Interviewer: The starting design is an antibody Fv against a VWA domain-containing protein from Acidobacteriota, possibly just one domain of it.

The target sequence: MGASLGLIALSLLLATTERAVAVVQAPDSPVRLEKLKILSTDDAPPVLIYAATNLTDNELEQFTVTVFVFNREGRLKARQVAPGRRTLEARGTKYSAMVLDVGAIDATDTFMAGVDQAQRAGSEQWWRSDLRTLAEEAAKRSLSLKPVA

The starting antibody: VH: DVQLQESGPSLVKPSQTLSLTCSVTGDSIRNKAWSWIRKFPGNRLEYMGYVELTGYVYYNPSLKSRISITRDTSKNQYYLDLNSVTTEDTATYYCANKSGSYWGQGTLVTVSA VL: DIVLTQSPATLSVTPGNSVSLSCRASQSIKYNLHWYQQKSHESPRLLIKYKKTLQSGIPSRFSGSGSGTDFTLSINSVETEDFGMYFCQQSAEFPPTFGGGTKLEIK

Folding the sequences together gives this model.
Amino acid sequence: MGASLGLIALSLLLATTERAVAVVQAPDSPVRLEKLKILSTDDAPPVLIYAATNLTDNELEQFTVTVFVFNREGRLKARQVAPGRRTLEARGTKYSAMVLDVGAIDATDTFMAGVDQAQRAGSEQWWRSDLRTLAEEAAKRSLSLKPVA
Amino acid sequence: DVQLQESGPSLVKPSQTLSLTCSVTGDSIRNKAWSWIRKFPGNRLEYMGYVELTGYVYYNPSLKSRISITRDTSKNQYYLDLNSVTTEDTATYYCANKSGSYWGQGTLVTVSA
Amino acid sequence: DIVLTQSPATLSVTPGNSVSLSCRASQSIKYNLHWYQQKSHESPRLLIKYKKTLQSGIPSRFSGSGSGTDFTLSINSVETEDFGMYFCQQSAEFPPTFGGGTKLEIK
């Protein structure tokens, strides 16, 4: 019982909750996202935190992360794209954060995130994926499945 | 420091297309989302639309059949085209980043015969 | 579209006094309310994001508060450079919409 006041005080000071984020990713993506979570409070915009790993033997100059927000019925409410950390070394991993500017969020909303484009260092060519279609299909599948506890 | 500058005609005739350019310095336009906003006489502001980092665009439904927002990342510019204008399109047009932290100076466009 | 109603339309104040500007939304927008200042012949200047977050370079005499549908911009000890138009804007739903503005003028 002696640690209860400290834990309660810390929880009140942080005033945050974690929301799960599913990864939606094209099979050929040069970047893997992992360790995703959304930190939110009742009174401020949420923050997505994630680790991004370059799966290739080439340095990536840049890539973008897209967050999708779906309502309880699986309908897309919002989409936001932001750049990831620049200069991602071959096989390297970088941690990043992204403030979500996605409008009003309900407790029953669900989140997906993925990498939709990337550029190799020294190249004008871009890898791109139709991440929106993949996310919408994944949202439909989630409606037909129950979470495993 | 990021700076935005609108350019284009100050007078457009009815039924023509209003075309504006926003020139951005201090950052690559690939790194932000960019919007067009207009202010009518009488201080009414209207959000027209924006382009995302990937080039995908979102338009105010009230303008969807007439508006086009495009960009040229090599020139670090993005554009507004508004078709079939009427005198009701007379306004000051602003470019801005989506978060609202950077704005151009605004350009007054008058639609008149 | 979400309607934002600002009041009063005009607010006259003597420099040094404090004021509050109201913005009311037609439905809950939670924290998705932002405040802009616009002086004559200038572009809008973002003061407050997400209801209460003061933007870089904005004096601490500005503050924001509110809940759900009712929001307030407060200016402690108004200075002469504060006179001008003030707009609220919501980002809870697309398209973002603006209030009609409050003119802050010298008494």

How does it sit?

Designer: Every structure and outcome here is a computed prediction, plausible but untested. HC and LC mark the antibody's heavy and light chains, each numbered sequentially, and unmarked residues are the target's.

HC CDR2 covers the strand residues Arg79, Val81, Ala82 and Pro83, while HC Arg30 rests on Trp126. The light chain meets the loops around Asp43 and Gly103, with LC Lys51 and LC Lys52 forming salt bridges to Asp43. Asp101 pairs with HC Lys98 in CDR3 and hydrogen bonds to LC Tyr50.

Interviewer: Is HC N31R with LC A92G an upgrade for binding?

Designer: Yes, a predicted upgrade, and it becomes the current lead. In CDR1, HC Asn31 only grazes the target, whereas arginine hydrogen bonds to Gln62 and lies against Pro83 and Arg86, despite the latter's like charge. In CDR3, LC Gly92 keeps alanine's backbone hydrogen bond to Ala104. The longer reach of arginine may help, but neither mutation is tested alone.

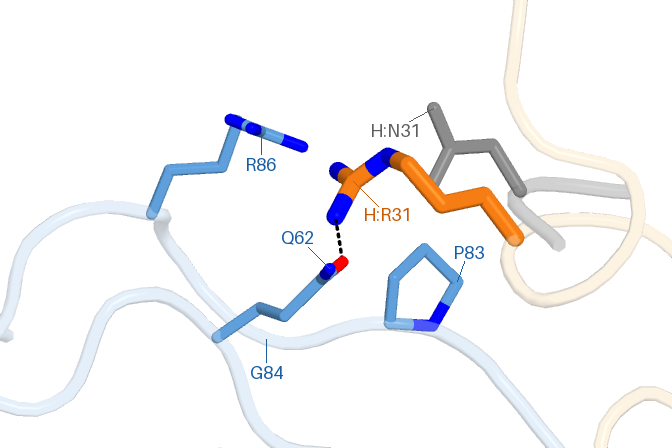
HC N31R near Gln62, Pro83 and Arg86, with the old side chain gray, the new one orange and target residues blue. The close-ups each come from a single predicted structure, whose polar contacts are dashed; the text counts only contacts that most of the models share.

Interviewer: Judge HC E52K/Y58D: does binding drop?

Designer: Yes, it is predicted to drop steeply, with no reliable pose. In the current lead, HC Glu52 touches Val81 and HC Tyr58 hydrogen bonds to Arg79. Reversing one charge and adding another may disturb how CDR2 meets this strand.

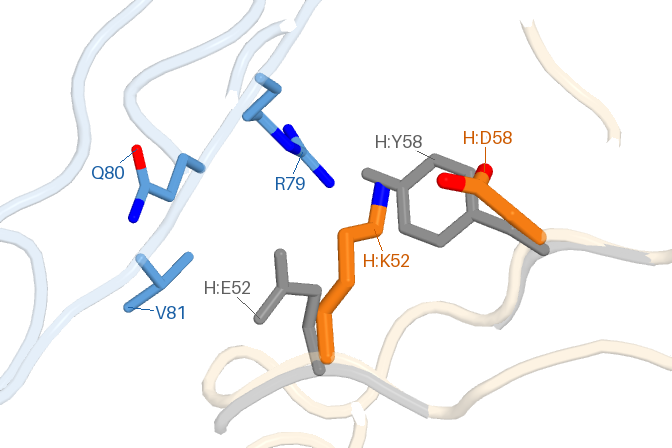
HC E52K/Y58D laid onto the earlier design's pose, beside Arg79, Gln80 and Val81.

Interviewer: Would LC N32Y bind less well than the current lead?

Designer: Yes, far less well in the model. This CDR1 asparagine sits against Gly103. Tyrosine adds contact with Asp101 and a hydrogen bond to the Leu100 backbone, but HC Lys98 loses its Asp101 salt bridge and LC Lys30 its hydrogen bond to the Ile105 backbone. The ring seems to win its contacts by displacing more valuable ones.

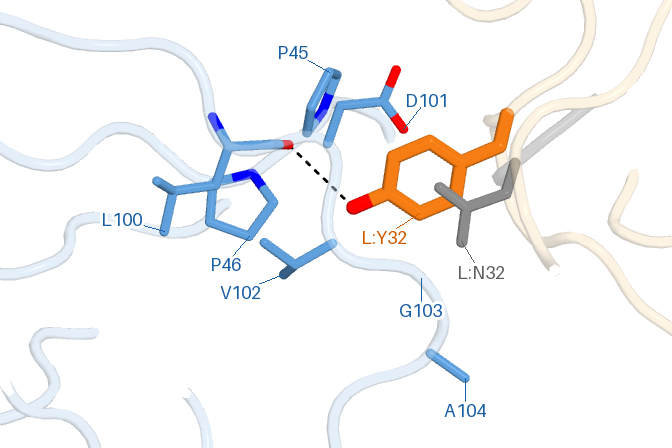
LC N32Y beside Leu100, Asp101 and Gly103.

Interviewer: Would LC N32H/Y50W bind better or worse?

Designer: Much worse by prediction, and the antibody finds no dependable placement. LC Asn32 adjoins Gly103, and LC Tyr50, in CDR2, lies on Pro45 while hydrogen bonding to Asp101. Both replacements are larger, so crowding is plausible.

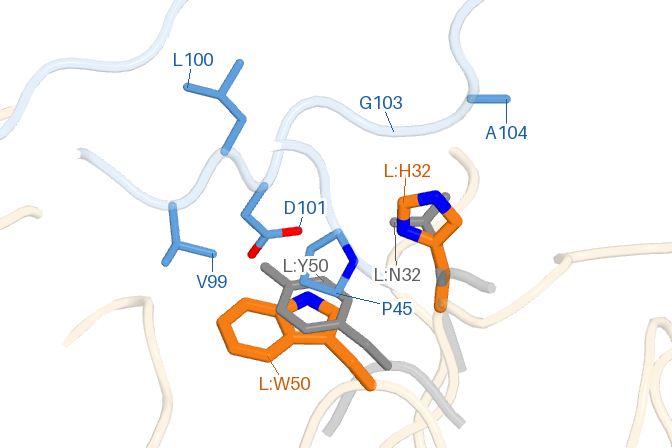
LC N32H/Y50W near Pro45, Asp101 and Gly103.

Interviewer: Does HC R31I/Y58F improve on the current lead?

Designer: No, it's a predicted downgrade. Isoleucine cannot make arginine's hydrogen bond to Gln62 and only skims that patch. Phenylalanine lacks the hydroxyl that bonds to Arg79. HC Glu52 gains a salt bridge to Arg79, apparently too little to compensate.

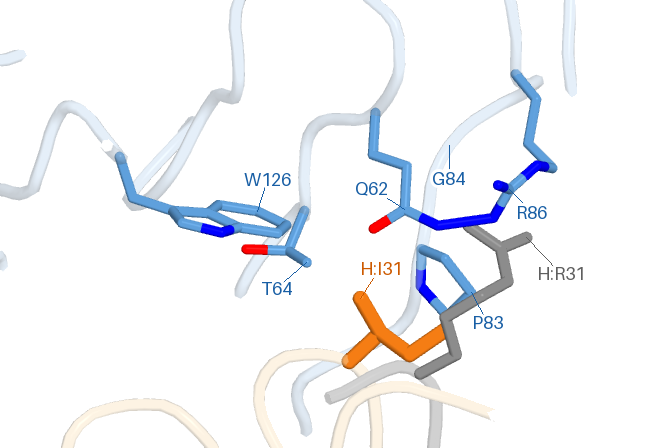
HC R31I near Gln62, Pro83, Arg86 and Trp126.

Interviewer: Take HC Y50W with LC Y31A/S91R: does binding fall?

Designer: Yes, the prediction falls sharply and gives no trustworthy pose. Alanine removes the LC Tyr31 ring that covers Asp43, Ala44 and Pro45. The other mutations add bulk where HC Tyr50 brushes Arg79 and LC Ser91 brushes Asp101 and Gly103. Any of them could be responsible.

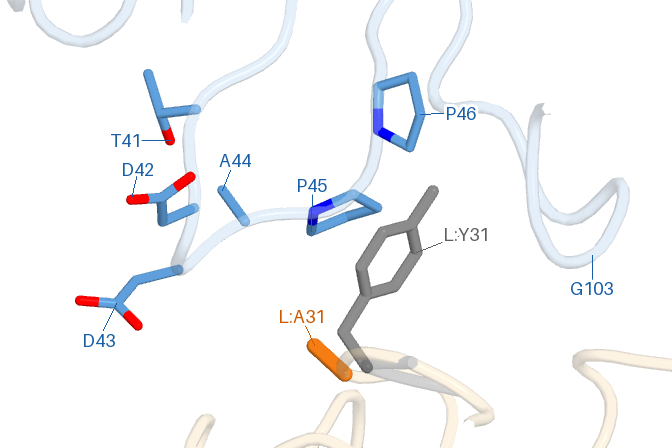
LC Y31A beside Asp43, Ala44 and Pro45.

Interviewer: Would HC R30W bind less well?

Designer: No, it is expected to bind better, and it becomes the current lead. The CDR1 arginine touches Trp126 but sits near the similarly charged Arg128. Tryptophan keeps the Trp126 contact and adds Gln62, though HC Arg31 loses contact with Arg86. A broad, neutral ring probably covers this patch better while removing the repulsion.

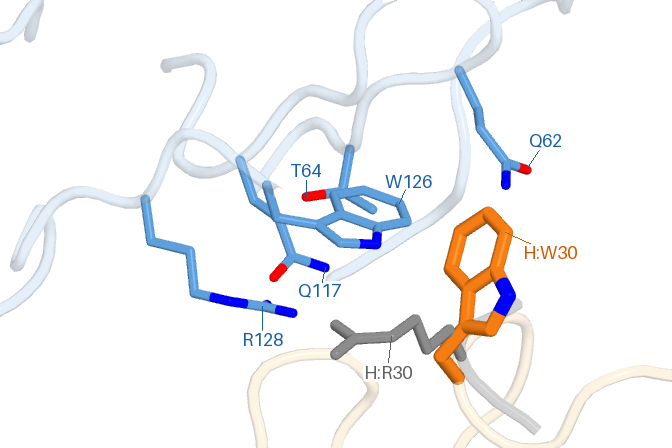
HC R30W near Gln62, Trp126 and Arg128.

Interviewer: Is HC Y58F with LC Y50G better or worse?

Designer: Far worse in the prediction, with no settled pose. HC Tyr58 is only in faint contact with Arg79 in this lead. Glycine at LC 50 removes both the ring on Pro45 and the hydrogen bond to Asp101, which looks the larger loss, though the pairing leaves that unproven.

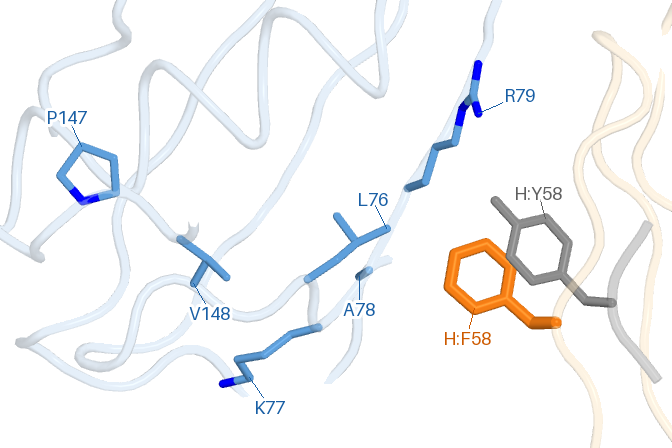
HC Y58F near Lys77, Ala78 and Arg79.

Interviewer: Is HC L53M/Y56V with LC N32I an upgrade?

Designer: No, it's a large predicted downgrade, and no credible pose emerges. HC Leu53 fits against Val81, Ala82 and Pro83, HC Tyr56 leans on Arg79, and LC Asn32 here hydrogen bonds to the Gly103 backbone. Isoleucine's side chain cannot make that bond, but with both CDR2 contacts also altered, the cause is unclear.

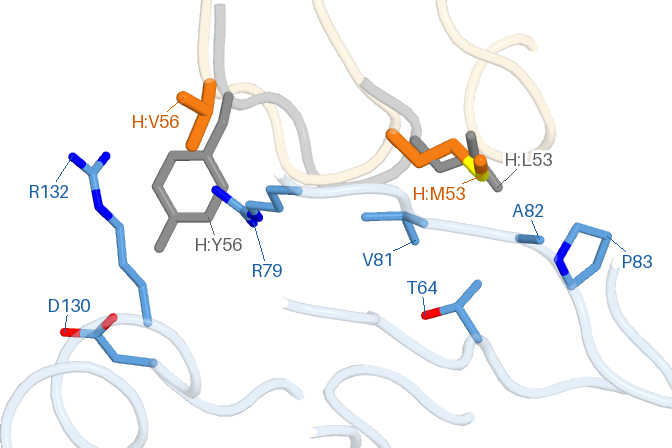
HC L53M/Y56V near Arg79, Val81, Ala82 and Pro83.

Interviewer: Judge HC E52D/Y56H with LC Y31V: does binding drop?

Designer: No, predicted binding climbs, and this candidate is the new current lead. HC Asp52 keeps glutamate's charge and its Val81 contact. HC His56 still leans on Arg79 and adds a hydrogen bond to it. LC Val31 covers Asp43, Ala44 and Pro45 as tyrosine does, and LC Lys30 and LC Lys52 gain contact with Ala104 and Asp43 respectively. Smaller side chains may allow a closer fit, but the credit belongs to the set.

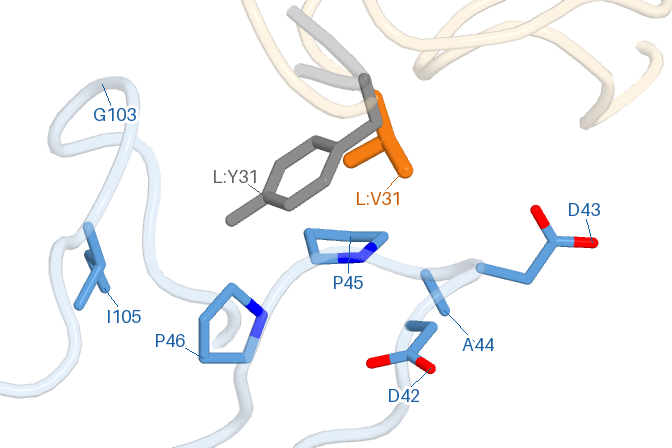
LC Y31V beside Asp43, Ala44 and Pro45.

Interviewer: Would LC Y50F/G92T bind less well than the current lead?

Designer: Yes, less well as modelled. Phenylalanine stays on Pro45 but has no hydroxyl for Asp101. Threonine touches Gly103 and Ala104 but loses glycine's backbone hydrogen bond. LC Ser91 picks up a bond to Asp101, yet the HC Lys98 salt bridge and the LC Lys30 bond to Ile105 both go. Added packing seems a poor trade for that polar network.

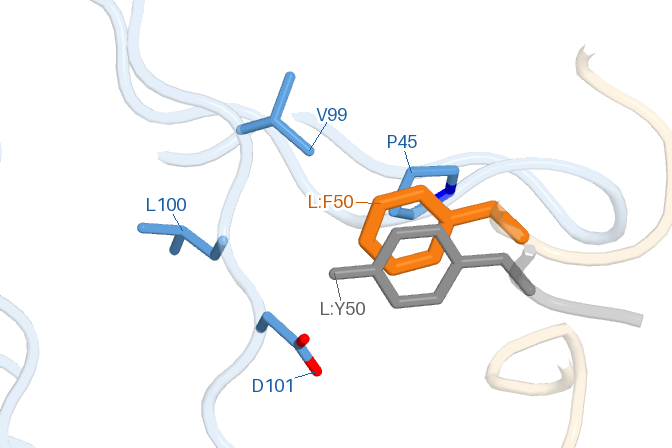
LC Y50F near Pro45, Val99 and Asp101.

Interviewer: Would HC R31L/L53M/K98E bind better or worse?

Designer: Much worse, the model suggests, and it cannot place the antibody with confidence. Leucine gives up the hydrogen bond to Gln62, methionine reshapes the contact around Val81, and glutamate replaces Asp101's positive partner with a like charge. That repulsion is a natural suspect, though it isn't isolated.

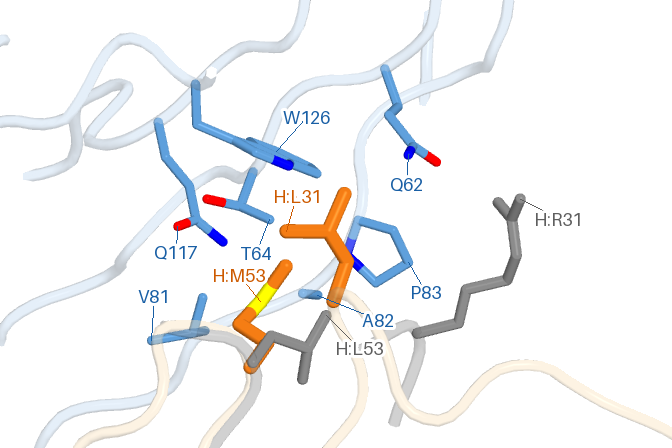
HC R31L/L53M laid onto the earlier design's pose, near Gln62, Val81 and Pro83.

Interviewer: Is HC W30R with LC K30R/G92V an upgrade?

Designer: No, it's a steep predicted downgrade. Going back to HC Arg30 keeps Trp126 but loses Gln62. LC Arg30 bonds to the backbone of Gly103 instead of Ile105, and LC Val92 loses the backbone bond to Ala104. The HC Lys98 salt bridge also breaks, despite new bonds to Asp101 from LC Asn32 and LC Ser91. As with threonine, a branched side chain at LC 92 may unsettle the fit against this loop.

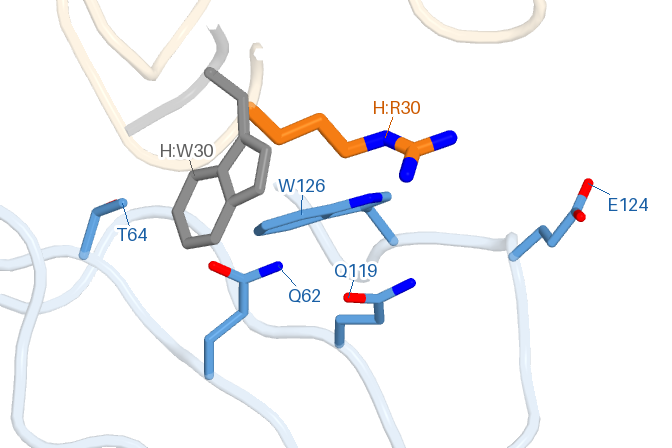
HC W30R near Gln62 and Trp126.

Interviewer: Consider HC L53N: does binding drop?

Designer: Yes, heavily, according to the prediction. In the current lead, leucine nestles among Thr64, Val81, Ala82 and Pro83, and its backbone hydrogen bonds to Gln117. Asparagine retains only Val81. A polar amide probably suits this largely nonpolar patch poorly.

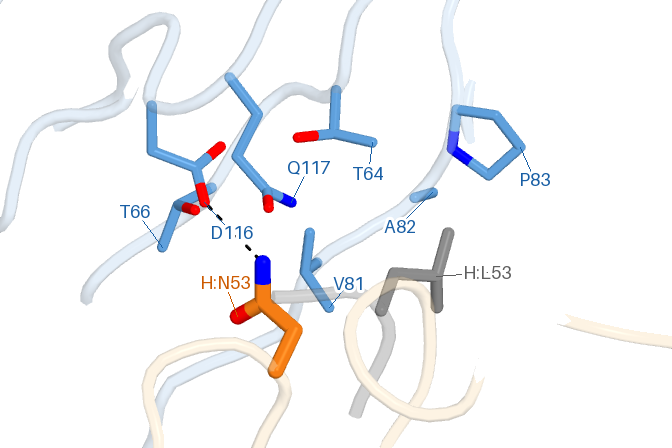
HC L53N near Thr64, Val81, Pro83 and Gln117.

Interviewer: Would HC L53I bind less well?

Designer: Yes, it is predicted to bind less well, though the loss is milder than with asparagine. Isoleucine keeps leucine's nonpolar contacts but not the backbone bond to Gln117. Branching closer to the backbone may shift the loop, so shape seems to matter as well as hydrophobicity.

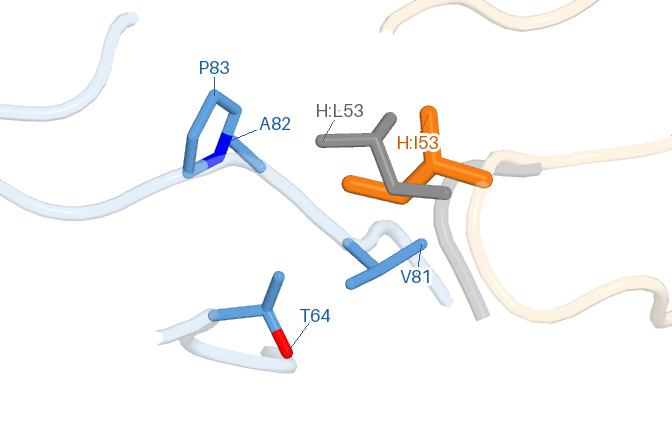
HC L53I beside Thr64, Val81, Ala82 and Pro83.

Interviewer: Would LC I29V bind better or worse?

Designer: Neither; predicted binding is about the same, so the current lead stays. Both side chains at this CDR1 position hardly reach Ala104, and trimming one carbon probably changes little at the interface.

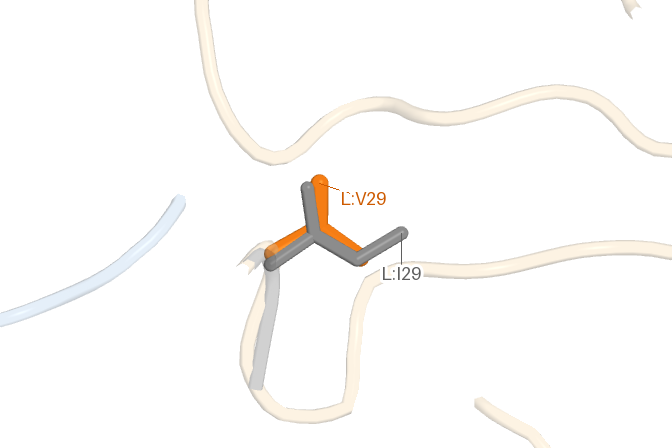
LC I29V, with no target residue close enough to be drawn.

Interviewer: Which design comes out best?

Designer: The one carrying HC R30W/N31R/E52D/Y56H and LC Y31V/A92G. It is predicted to bind far better than the start, with a confidently modelled interface.

Its sequence: VH: DVQLQESGPSLVKPSQTLSLTCSVTGDSIWRKAWSWIRKFPGNRLEYMGYVDLTGHVYYNPSLKSRISITRDTSKNQYYLDLNSVTTEDTATYYCANKSGSYWGQGTLVTVSA VL: DIVLTQSPATLSVTPGNSVSLSCRASQSIKVNLHWYQQKSHESPRLLIKYKKTLQSGIPSRFSGSGSGTDFTLSINSVETEDFGMYFCQQSGEFPPTFGGGTKLEIK

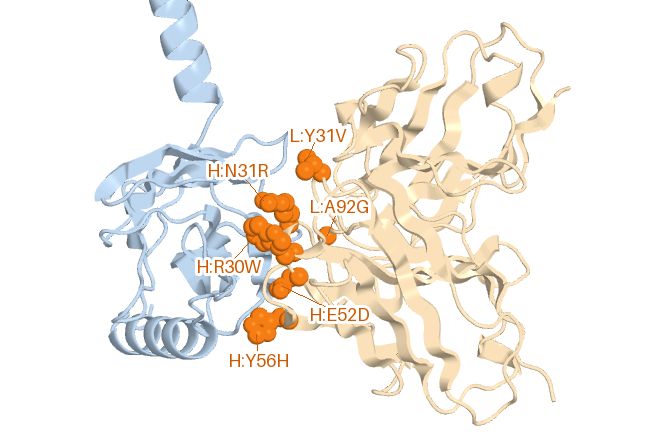
The whole final complex, with the target pale blue, the antibody pale orange and side chains that differ from the start as orange spheres.

Interviewer: What does this target want from a binder?

Designer: On the heavy chain, the predictions favor tryptophan at HC 30 against Trp126 and Gln62, and leucine at HC 53 on the patch around Val81. Those have the clearest support, from single mutations. Hydrogen-bonding side chains at HC 31 and HC 56, arginine for Gln62 and histidine for Arg79, are favored as parts of combinations, along with an acidic HC 52.

At the target's loops, they favor HC Lys98 and LC Tyr50 holding Asp101, LC Lys30 reaching the Ile105 backbone, and a tiny residue at LC 92 that preserves the backbone bond to Ala104. The best design also keeps asparagine at LC 32, has a compact valine at LC 31 over Pro45, and faces Asp43 with lysines at LC 51 and LC 52.

The predictions argue against a bulky ring at LC 32, a polar or differently branched residue at HC 53, and probably branching at LC 92. They also warn against gaining contacts at the expense of the Asp101 salt bridge, since every candidate that loses it fares worse.